Design review: a nanobody against a Lachnospiraceae lysozyme

The binder covers a mostly helical face of its target, Lysozyme from Lachnospiraceae, with a strand and loops at the edges. The face mixes greasy side chains, asparagines and charges of both signs. Every structure and every verdict here is a computer prediction, and no experiment backs any of them. Residues are numbered sequentially along each chain, not by an antibody scheme.

Target sequence: MIDVRRAVIKLDGFAEDDAEDIRRCLMTLYSVRVGEQPLDRDFGIDNSFLDRPVNIAKNLFALEVIEKTKKYEKRAEVDKVEYEFQKTGQMIPIIYLKKRGDEA
Starting nanobody sequence: QVQLVESGGGVVQPGRSLRLSCAASGSVSSLKIMGWYRQAPGKQRELVASIVIAISQTNYADSVKGRFTISRDNSKNTMYLQMNSLKPEDTAVYYCYALDPYGFRGGDVTGSSYWGQGTQVTVSS

Co-folded model of the target and the binder:
Amino acid sequence: MIDVRRAVIKLDGFAEDDAEDIRRCLMTLYSVRVGEQPLDRDFGIDNSFLDRPVNIAKNLFALEVIEKTKKYEKRAEVDKVEYEFQKTGQMIPIIYLKKRGDEA
Amino acid sequence: QVQLVESGGGVVQPGRSLRLSCAASGSVSSLKIMGWYRQAPGKQRELVASIVIAISQTNYADSVKGRFTISRDNSKNTMYLQMNSLKPEDTAVYYCYALDPYGFRGGDVTGSSYWGQGTQVTVSS
């Protein structure tokens, strides 16, 4: 089972001031469940699929992280999502982010 | 709607290679995940390989890691499974699979899933 609350955030290619601010924003985004933020019910991660079979859950979690990061943190884009398996059967996601490619 | 058409299956000797293709047509821009499942006689259908399209991130079943490679040609909306060092245990019907998890407003987490007709792969000496 994916332990979203213990997700690790790895930033690459950011200035130090930006990196700290982006990390803080992303930690908040990834730790909130969808529907828990009264001012924006879409903010956060939808956990409804995380008890699915492991390879399906990994794909759906990666997709959710990609879409929410795109929506709520415009300075970053997800590069990859890896997982560290725990003896308990839990997985800790490791989310790698890079500077968003400029669309301009 | 999305249609998936597999090709490339066949009968081969152990140690040889095959390349499966899956051509996707229709509303393909909505697809988020694609992959390959297989079903051997008397066994449950199992995930072989998958790709998260937006970041080209691949996942593999342990039994095929290092031997199989999933890839995708965005310009042709075609997904491939390169199967090297084939073993008799790889004998199965292989199915192309695609998912738009948000296609019906996310109300069904199995969502809009699409399956190909299947292509037989037989590895025998």

In the starting model, the first binding loop places Lys32 by the target's Leu63 and Glu67, and Ile33 by its Asn59. The second loop reaches the target's Asn59, Ile66, Lys80 and Val81, while the third touches its Leu63 and Arg52. Each candidate below alters the running best, which at first is this start.

The first candidate carries p.Lys32Arg and p.Ser50Arg. Lys32 pairs with the target's Glu67 and rests on its Leu63; Ser50, in the second loop, hydrogen-bonds to the target's Asn59. Computed binding goes down, and the start stays. The model gives no dependable placement to compare. Arg32 keeps the positive charge, so the bulk of Arg50 is the likelier problem.

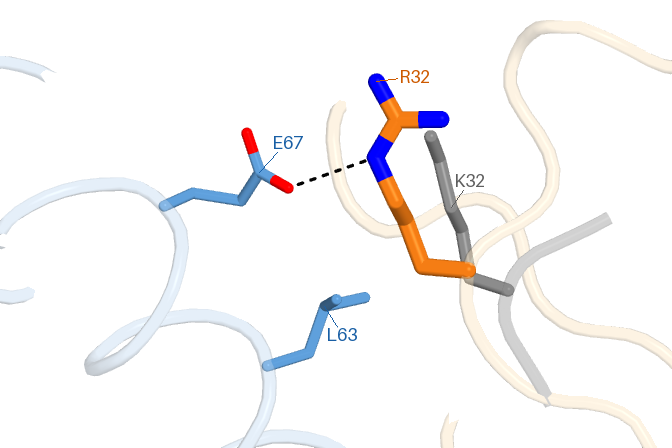
Close-up of p.Lys32Arg near the target's Leu63 and Glu67, with the old side chain gray, the new one orange and target residues blue. The close-ups each come from a single predicted structure, whose polar contacts are dashed; some don't hold up in repeat predictions, and the text doesn't count them.

Next come p.Ile55Thr in the second loop and p.Tyr102Phe in the third. Ile55 lies against the target's Ile66 and Lys80; Tyr102 has no steady contact. Computed binding drops, so neither mutation is kept. The pose is too uncertain to read, but threonine is smaller and more polar than isoleucine, a probable handicap beside Ile66.

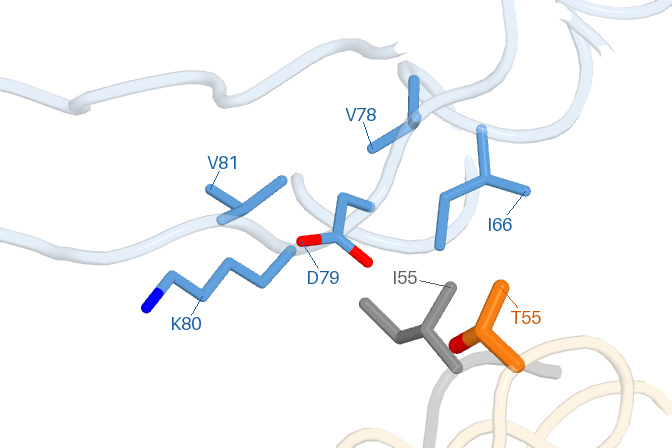
Close-up of p.Ile55Thr near the target's Ile66, Val78, Asp79, Lys80 and Val81.

The third loop then takes p.Leu99Ile, p.Tyr102His and p.Val109Gly. Leu99 grazes the target's Leu60, Tyr102 touches nothing steadily, and Val109 sits against the target's Arg52. Computed binding stays level, and the running best is unchanged. Gly109 loses Arg52, while Ile99 and the binder's Ile33 settle on Leu60 and the binder's Arg105 pairs with Glu67. These gains may offset the loss.

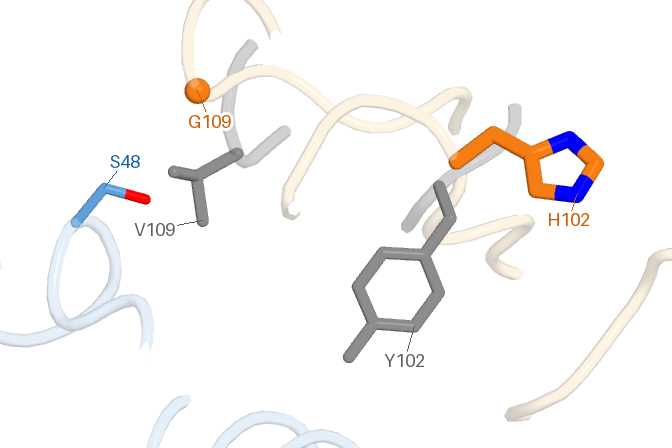
Close-up of p.Val109Gly and p.Tyr102His near the target's Ser48, with the old binder laid onto the new pose.

Another candidate joins p.Lys32Leu to p.Gln57Gly. Lys32 has its Glu67 pairing and Leu63 contact; Gln57, in the second loop, lies along the target's Lys80 and Val81 and hydrogen-bonds to Val81's backbone. Computed binding goes down, and the start remains the running best. No reliable pose emerges. Leucine cannot pair with Glu67, and glycine has no side chain to replace glutamine's hydrogen bond, so either loss could contribute.

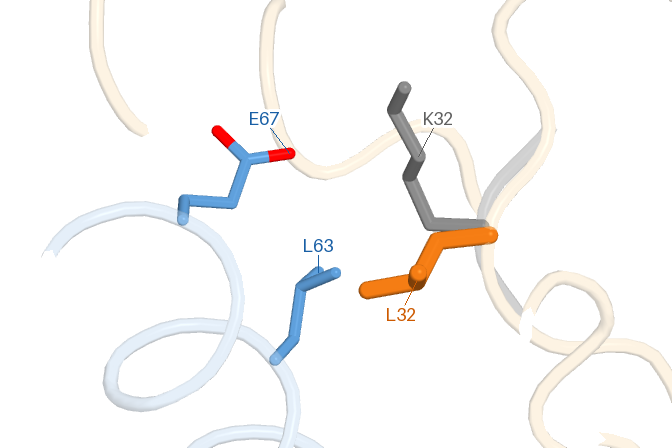
Close-up of p.Lys32Leu near the target's Leu63 and Glu67, with the variant laid onto the earlier design's pose.

p.Pro101Lys and p.Gly107Tyr both fall in the third loop. Pro101 leans on the target's Leu63, and Gly107 has no steady contact. Computed binding goes up by a wide margin, and both mutations enter the running best. Lys101 only brushes Leu63 and Tyr107 touches nothing steadily; elsewhere, the binder's Tyr60 backbone hydrogen-bonds to Asn55 and its Phe104 meets Asp46. Those contacts do not fully explain so large a gain, nor which mutation earns it.

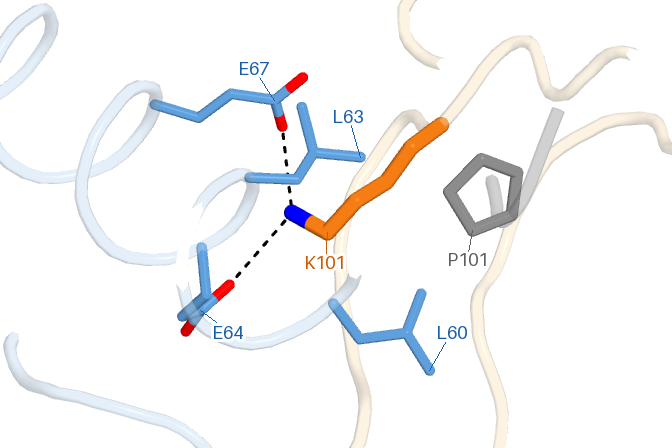
Close-up of p.Pro101Lys near the target's Leu60, Leu63, Glu64 and Glu67.

From this new base, p.Lys101Gly is tried with p.Phe104Leu. Lys101 brushes the target's Leu63, while Phe104 spreads over its Asp46, Phe49, Leu60 and Glu64. Computed binding is about the same, so the running best keeps Lys101 and Phe104. Gly101 touches nothing steadily and Leu104 only skims Asp46, which suggests that other contacts carry much of this pose.

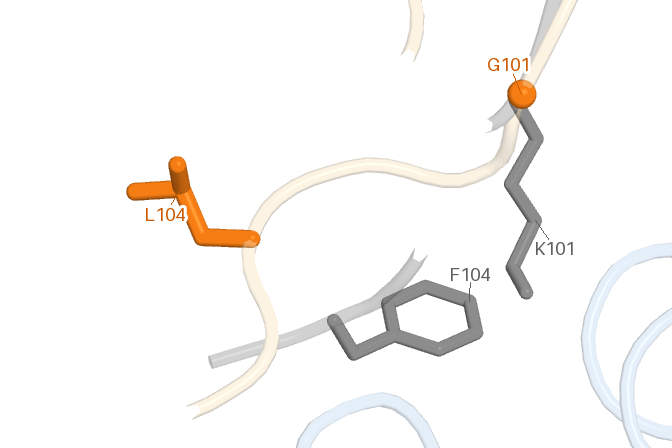
Close-up of p.Phe104Leu and p.Lys101Gly, with the old binder laid onto the new pose and no target residue close enough to be drawn.

The following candidate spans all three loops: p.Ile33Leu, p.Asn59Asp and p.Tyr102Phe. Ile33 rests on the target's Asn59 and Leu63, the binder's Asn59 hydrogen-bonds to the target's Asn59, and Tyr102 is free. Computed binding barely moves, and nothing is carried forward. Leu33 keeps only Asn59, Asp59 pairs with the target's Lys58, and Phe102 meets Leu63 and Glu64. The binder's Val52 and Tyr60 lose their contacts with Asn59 and Asn55; the new charge pair may compensate.

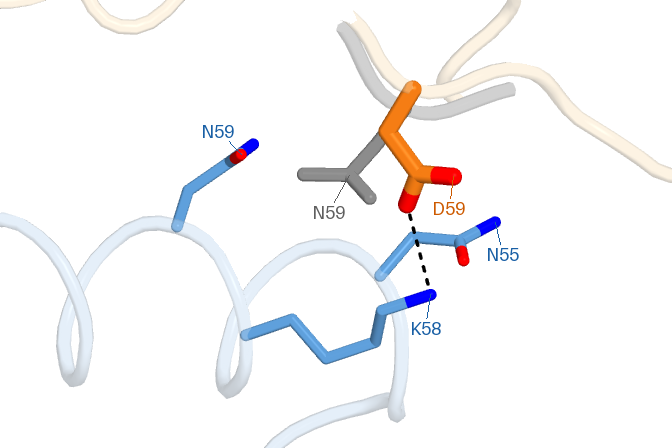
Close-up of p.Asn59Asp near the target's Asn55, Lys58 and Asn59.

p.Ile33Leu returns with p.Ser50Ile and p.Gly106Ser. Ile33 and Ser50 both contact the target's Asn59, Ile33 also reaches Leu63, and Gly106 in the third loop grazes Asp46. Computed binding falls sharply; the running best stands. Leu33 keeps Leu63, and Ser106 hydrogen-bonds to Asp46, but the binder's Phe104 leaves Asp46. Ile50 now only rests against Asn59: a greasy side chain cannot replace serine's hydrogen bond, a likely cost.

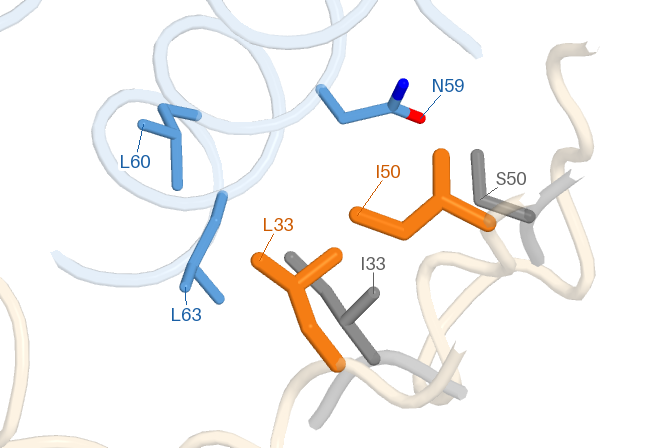
Close-up of p.Ile33Leu and p.Ser50Ile near the target's Asn59, Leu60 and Leu63.

Now p.Asn59Asp is combined with p.Leu99Ile and p.Phe104Leu. The binder's Asn59 hydrogen-bonds to the target's Asn59, Leu99 lightly touches Leu60 and Leu63, and Phe104 covers Asp46, Phe49, Leu60 and Glu64. Computed binding goes down, leaving the running best as it was. Asp59 again pairs with Lys58 and Leu104 finds Leu63 and Glu67, but Ile99 loses touch and the binder's Tyr60 loses Asn55. All three mutations also appear in level candidates, so the contacts single out no culprit.

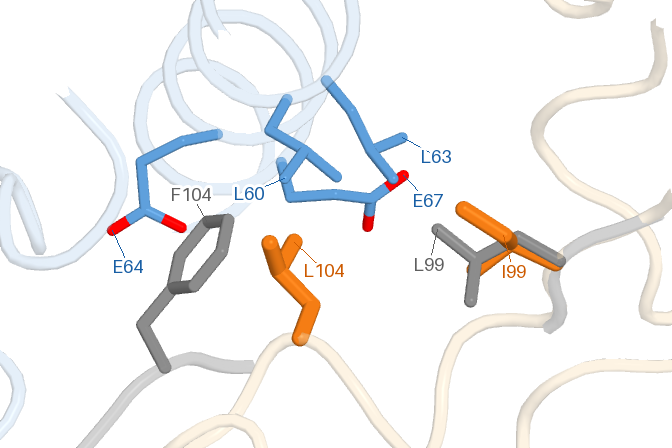
Close-up of p.Phe104Leu and p.Leu99Ile near the target's Leu60, Leu63, Glu64 and Glu67, with the old binder laid onto the new pose.

p.Ser50Ala and p.Asn59Leu alter two second-loop residues that each hydrogen-bond to the target's Asn59. Computed binding drops steeply, and both are set aside. No pose can be trusted, but neither alanine nor leucine has a side chain able to hydrogen-bond, which probably leaves the polar Asn59 poorly matched.

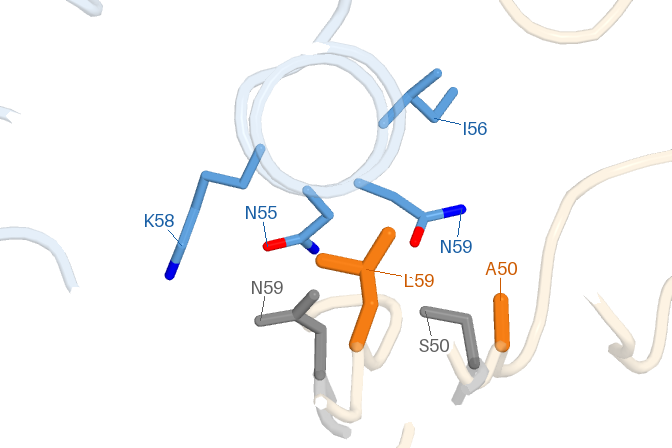
Close-up of p.Asn59Leu and p.Ser50Ala near the target's Asn55, Ile56, Lys58 and Asn59.

In the third loop, p.Leu99Val accompanies p.Tyr102Phe. Leu99 lightly touches the target's Leu60 and Leu63; Tyr102 contacts nothing steadily. Computed binding goes down, with no change to the running best. Neither new residue makes a steady contact, and the binder's Tyr60 loses Asn55. These small losses do not clearly account for the result.

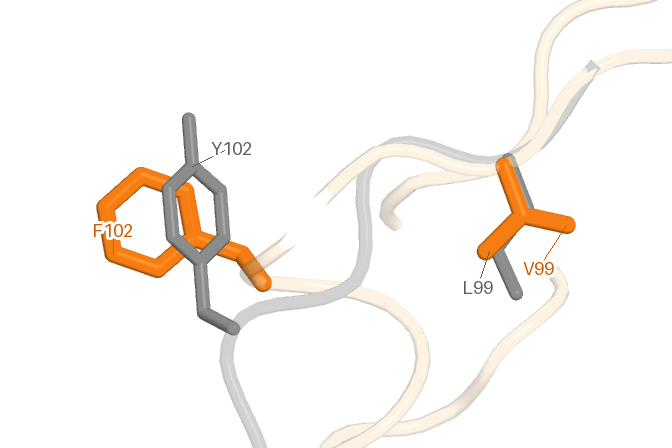
Close-up of p.Tyr102Phe and p.Leu99Val, with the old binder laid onto the new pose and no target residue close enough to be drawn.

p.Ile33Met is paired with p.Tyr107Phe. Ile33 sits on the target's Asn59 and Leu63, while Tyr107 has no steady partner. Computed binding plunges, and the running best holds. Met33 keeps Asn59 but loses Leu63, and Phe107 touches nothing. Leu33 lost that same contact in a level candidate, so the contacts leave this fall unexplained.

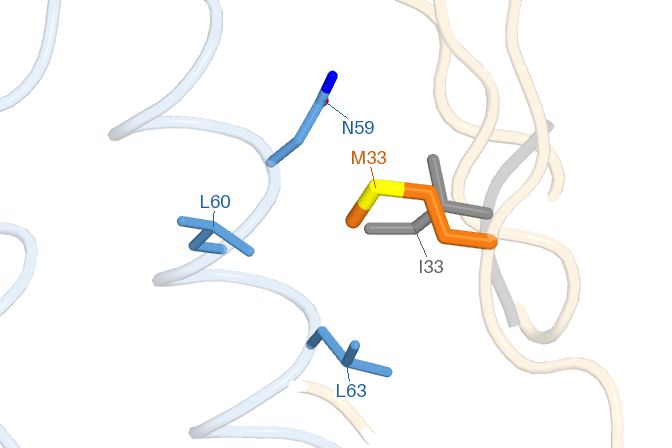
Close-up of p.Ile33Met near the target's Asn59, Leu60 and Leu63.

A triple candidate brings p.Lys32Gly, p.Val52Ile and p.Gln57Leu. Lys32 rests on the target's Leu63, Val52 in the second loop on its Asn59, and Gln57 hydrogen-bonds to Val81's backbone. Computed binding goes far down, and none is adopted. The placement is unreliable; leucine's inability to make glutamine's hydrogen bond is one plausible cause.

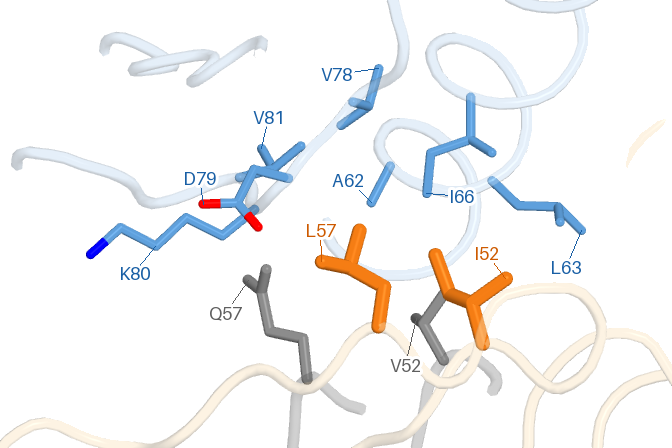
Close-up of p.Val52Ile and p.Gln57Leu near the target's Ala62, Leu63, Ile66, Val78, Asp79, Lys80 and Val81.

p.Val52Ser and p.Tyr107His follow. Val52 lies against the target's Asn59, and Tyr107 makes no steady contact. Computed binding again falls a long way, and the running best survives intact. The model cannot place this variant confidently. Serine offers less greasy surface than valine, which may weaken the second loop, though His107 could share the blame.

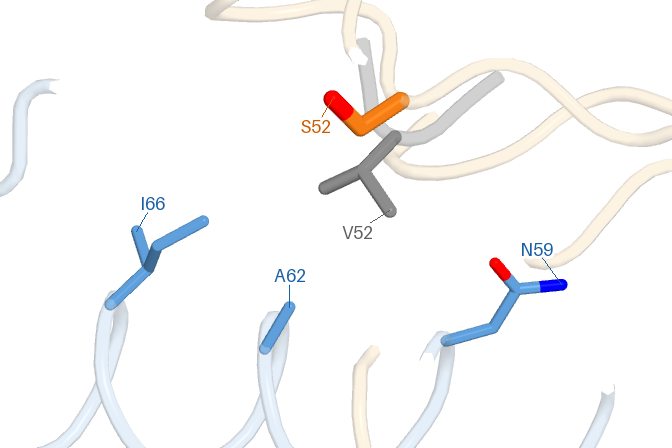
Close-up of p.Val52Ser near the target's Asn59, Ala62 and Ile66, with the variant laid onto the earlier design's pose.

p.Val52Ile and p.Gln57Leu reappear, this time with p.Gly106Ser. Val52 touches the target's Asn59, Gln57 hydrogen-bonds to Val81's backbone, and Gly106 skims Asp46. Computed binding is much lower, so all three are dropped. The pose is again unclear, and losing glutamine's hydrogen bond remains a reasonable suspect.

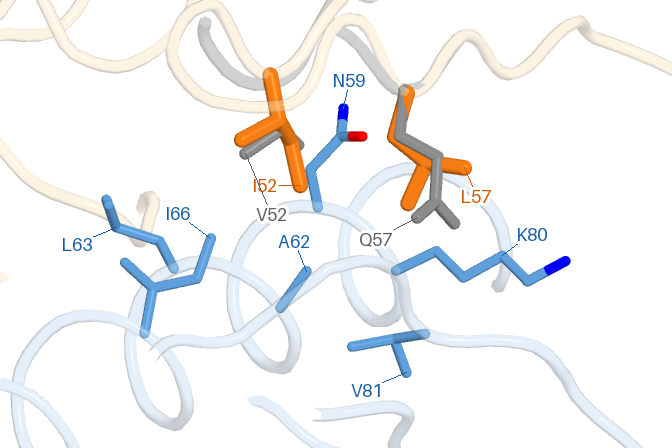
Close-up of p.Val52Ile and p.Gln57Leu near the target's Asn59, Ala62, Leu63, Ile66, Lys80 and Val81, with the variant laid onto the earlier design's pose.

p.Ser50Gly comes with p.Ile55Leu. Ser50 hydrogen-bonds to the target's Asn59; Ile55 nestles among Ile66, Val78, Asp79 and Lys80. Computed binding goes down heavily, and the running best does not change. Leu55 keeps all of its predecessor's neighbors, but Gly50 just grazes Asn59 and the binder's Ala54 leaves Ile66. The missing serine hydrogen bond is the likelier cause.

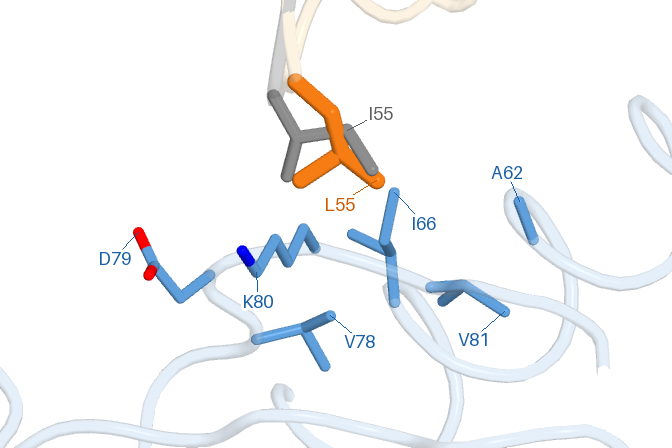
Close-up of p.Ile55Leu near the target's Ala62, Ile66, Val78, Asp79, Lys80 and Val81.

p.Val52Ile is then tested beside p.Phe104Tyr. Val52 rests on the target's Asn59, and Phe104 spans Asp46, Phe49, Leu60 and Glu64. Computed binding goes up, and both mutations join the running best. Ile52 lightly reaches Asn59, Ala62 and Ile66, Tyr104 keeps Glu64, and the binder's Gln57 gains Lys80, although Ala54 and Tyr60 lose Ile66 and Asn55. Isoleucine's extra greasy surface may help, but the two mutations are not separated.

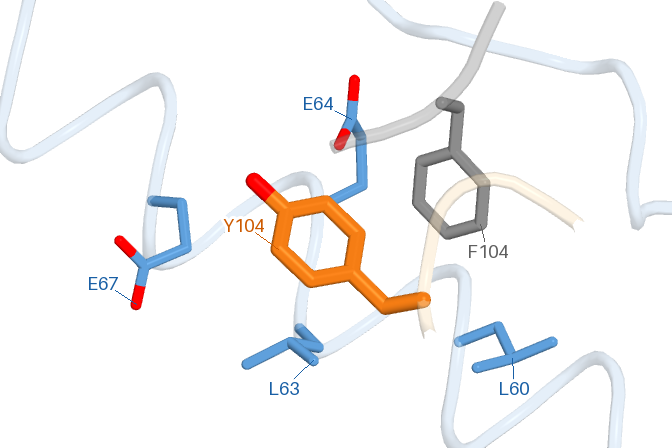
Close-up of p.Phe104Tyr near the target's Leu60, Leu63, Glu64 and Glu67, with the old binder laid onto the new pose.

Three third-loop mutations come together: p.Leu99Ala, p.Asp108Gly and p.Ser112Lys. None of the old residues has a steady contact beyond Leu99's light touch on the target's Leu60 and Leu63. Computed binding rises, and all three are carried forward. The new residues touch nothing steadily, yet the pose shifts: the binder's Ile52 meets Leu63, Lys101 pairs with Glu64 and Tyr104 reaches Ile56, while Lys32 loses Leu63 and Glu67. Less bulk at position 99 may let the loop resettle, but the contacts cannot assign credit.

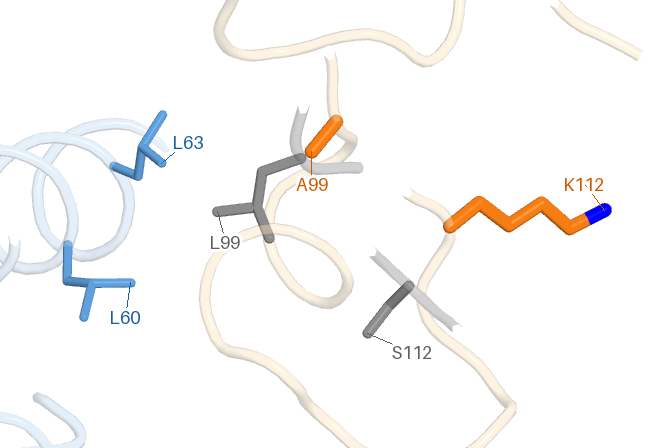
Close-up of p.Leu99Ala and p.Ser112Lys near the target's Leu60 and Leu63.

p.Ile52Pro and p.Tyr104Ile strike two contact residues. Ile52 rests on the target's Leu63; Tyr104 covers Ile56, Asn59 and Leu60 and hydrogen-bonds to Asn59. Computed binding collapses, and the running best is retained. No firm pose results. Isoleucine has neither tyrosine's ring nor its hydroxyl, so losing that mixed contact probably hurts, perhaps along with proline's rigidity.

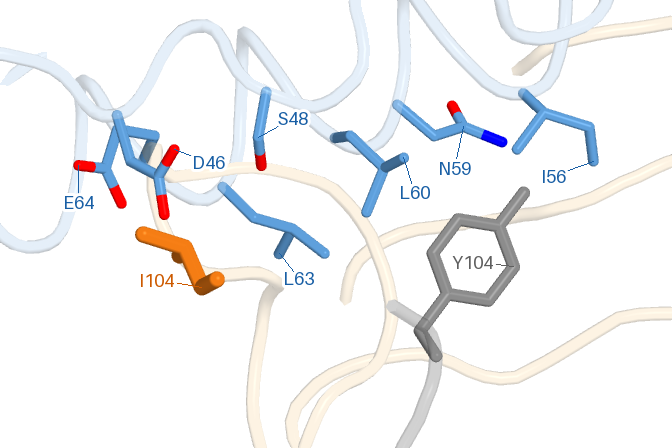
Close-up of p.Tyr104Ile near the target's Asp46, Ser48, Ile56, Asn59, Leu60, Leu63 and Glu64, with the variant laid onto the earlier design's pose.

The overall best is therefore the start with p.Val52Ile, p.Leu99Ala, p.Pro101Lys, p.Phe104Tyr, p.Gly107Tyr, p.Asp108Gly and p.Ser112Lys. Its computed binding is far above the start's, though its modelled interface earns only moderate confidence.

Final nanobody sequence: QVQLVESGGGVVQPGRSLRLSCAASGSVSSLKIMGWYRQAPGKQRELVASIIIAISQTNYADSVKGRFTISRDNSKNTMYLQMNSLKPEDTAVYYCYAADKYGYRGYGVTGKSYWGQGTQVTVSS

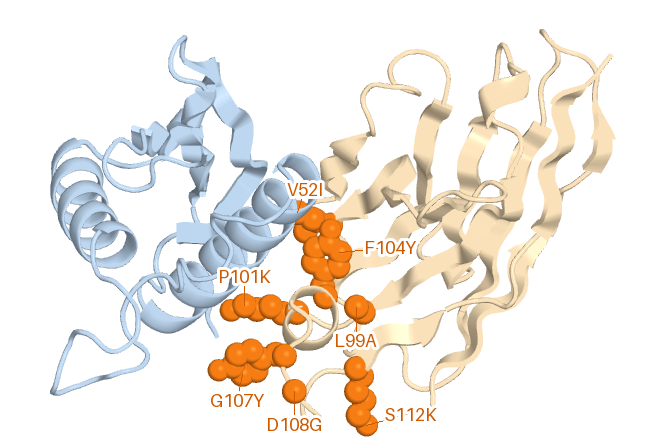
The whole final complex, with the target pale blue, the binder pale orange and the side chains that differ from the start shown as orange spheres.

What the predictions favor is a polar second loop over the target's Asn55 and Asn59, flanked by greasy contacts. Position 50 wants a small side chain that can hydrogen-bond: arginine, isoleucine, alanine and glycine all appear only in losing candidates. At 59, asparagine is the safest choice; aspartate can pair with Lys58 but brings no gain, and leucine is best avoided. Gln57 suits Val81's backbone, and both glycine and leucine there accompany losses.

Isoleucine fits at 55, near Ile66, and at 52, near Leu63; threonine at 55 and serine or proline at 52 look unwise. Ile33 is worth keeping, since leucine gives mixed results and methionine a poor one. In the third loop, Tyr104 serves Ile56, Asn59 and Leu60 together, while Lys101 and the untested Arg105 offer positive charge to the target's acidic residues. The case for Lys101 stays tentative, because glycine once held level there. Positions 99, 107, 108 and 112 touch little directly, so their influence is real in the predictions but unexplained. Most mutations were tried in company, so these preferences are leads to test singly, not settled rules.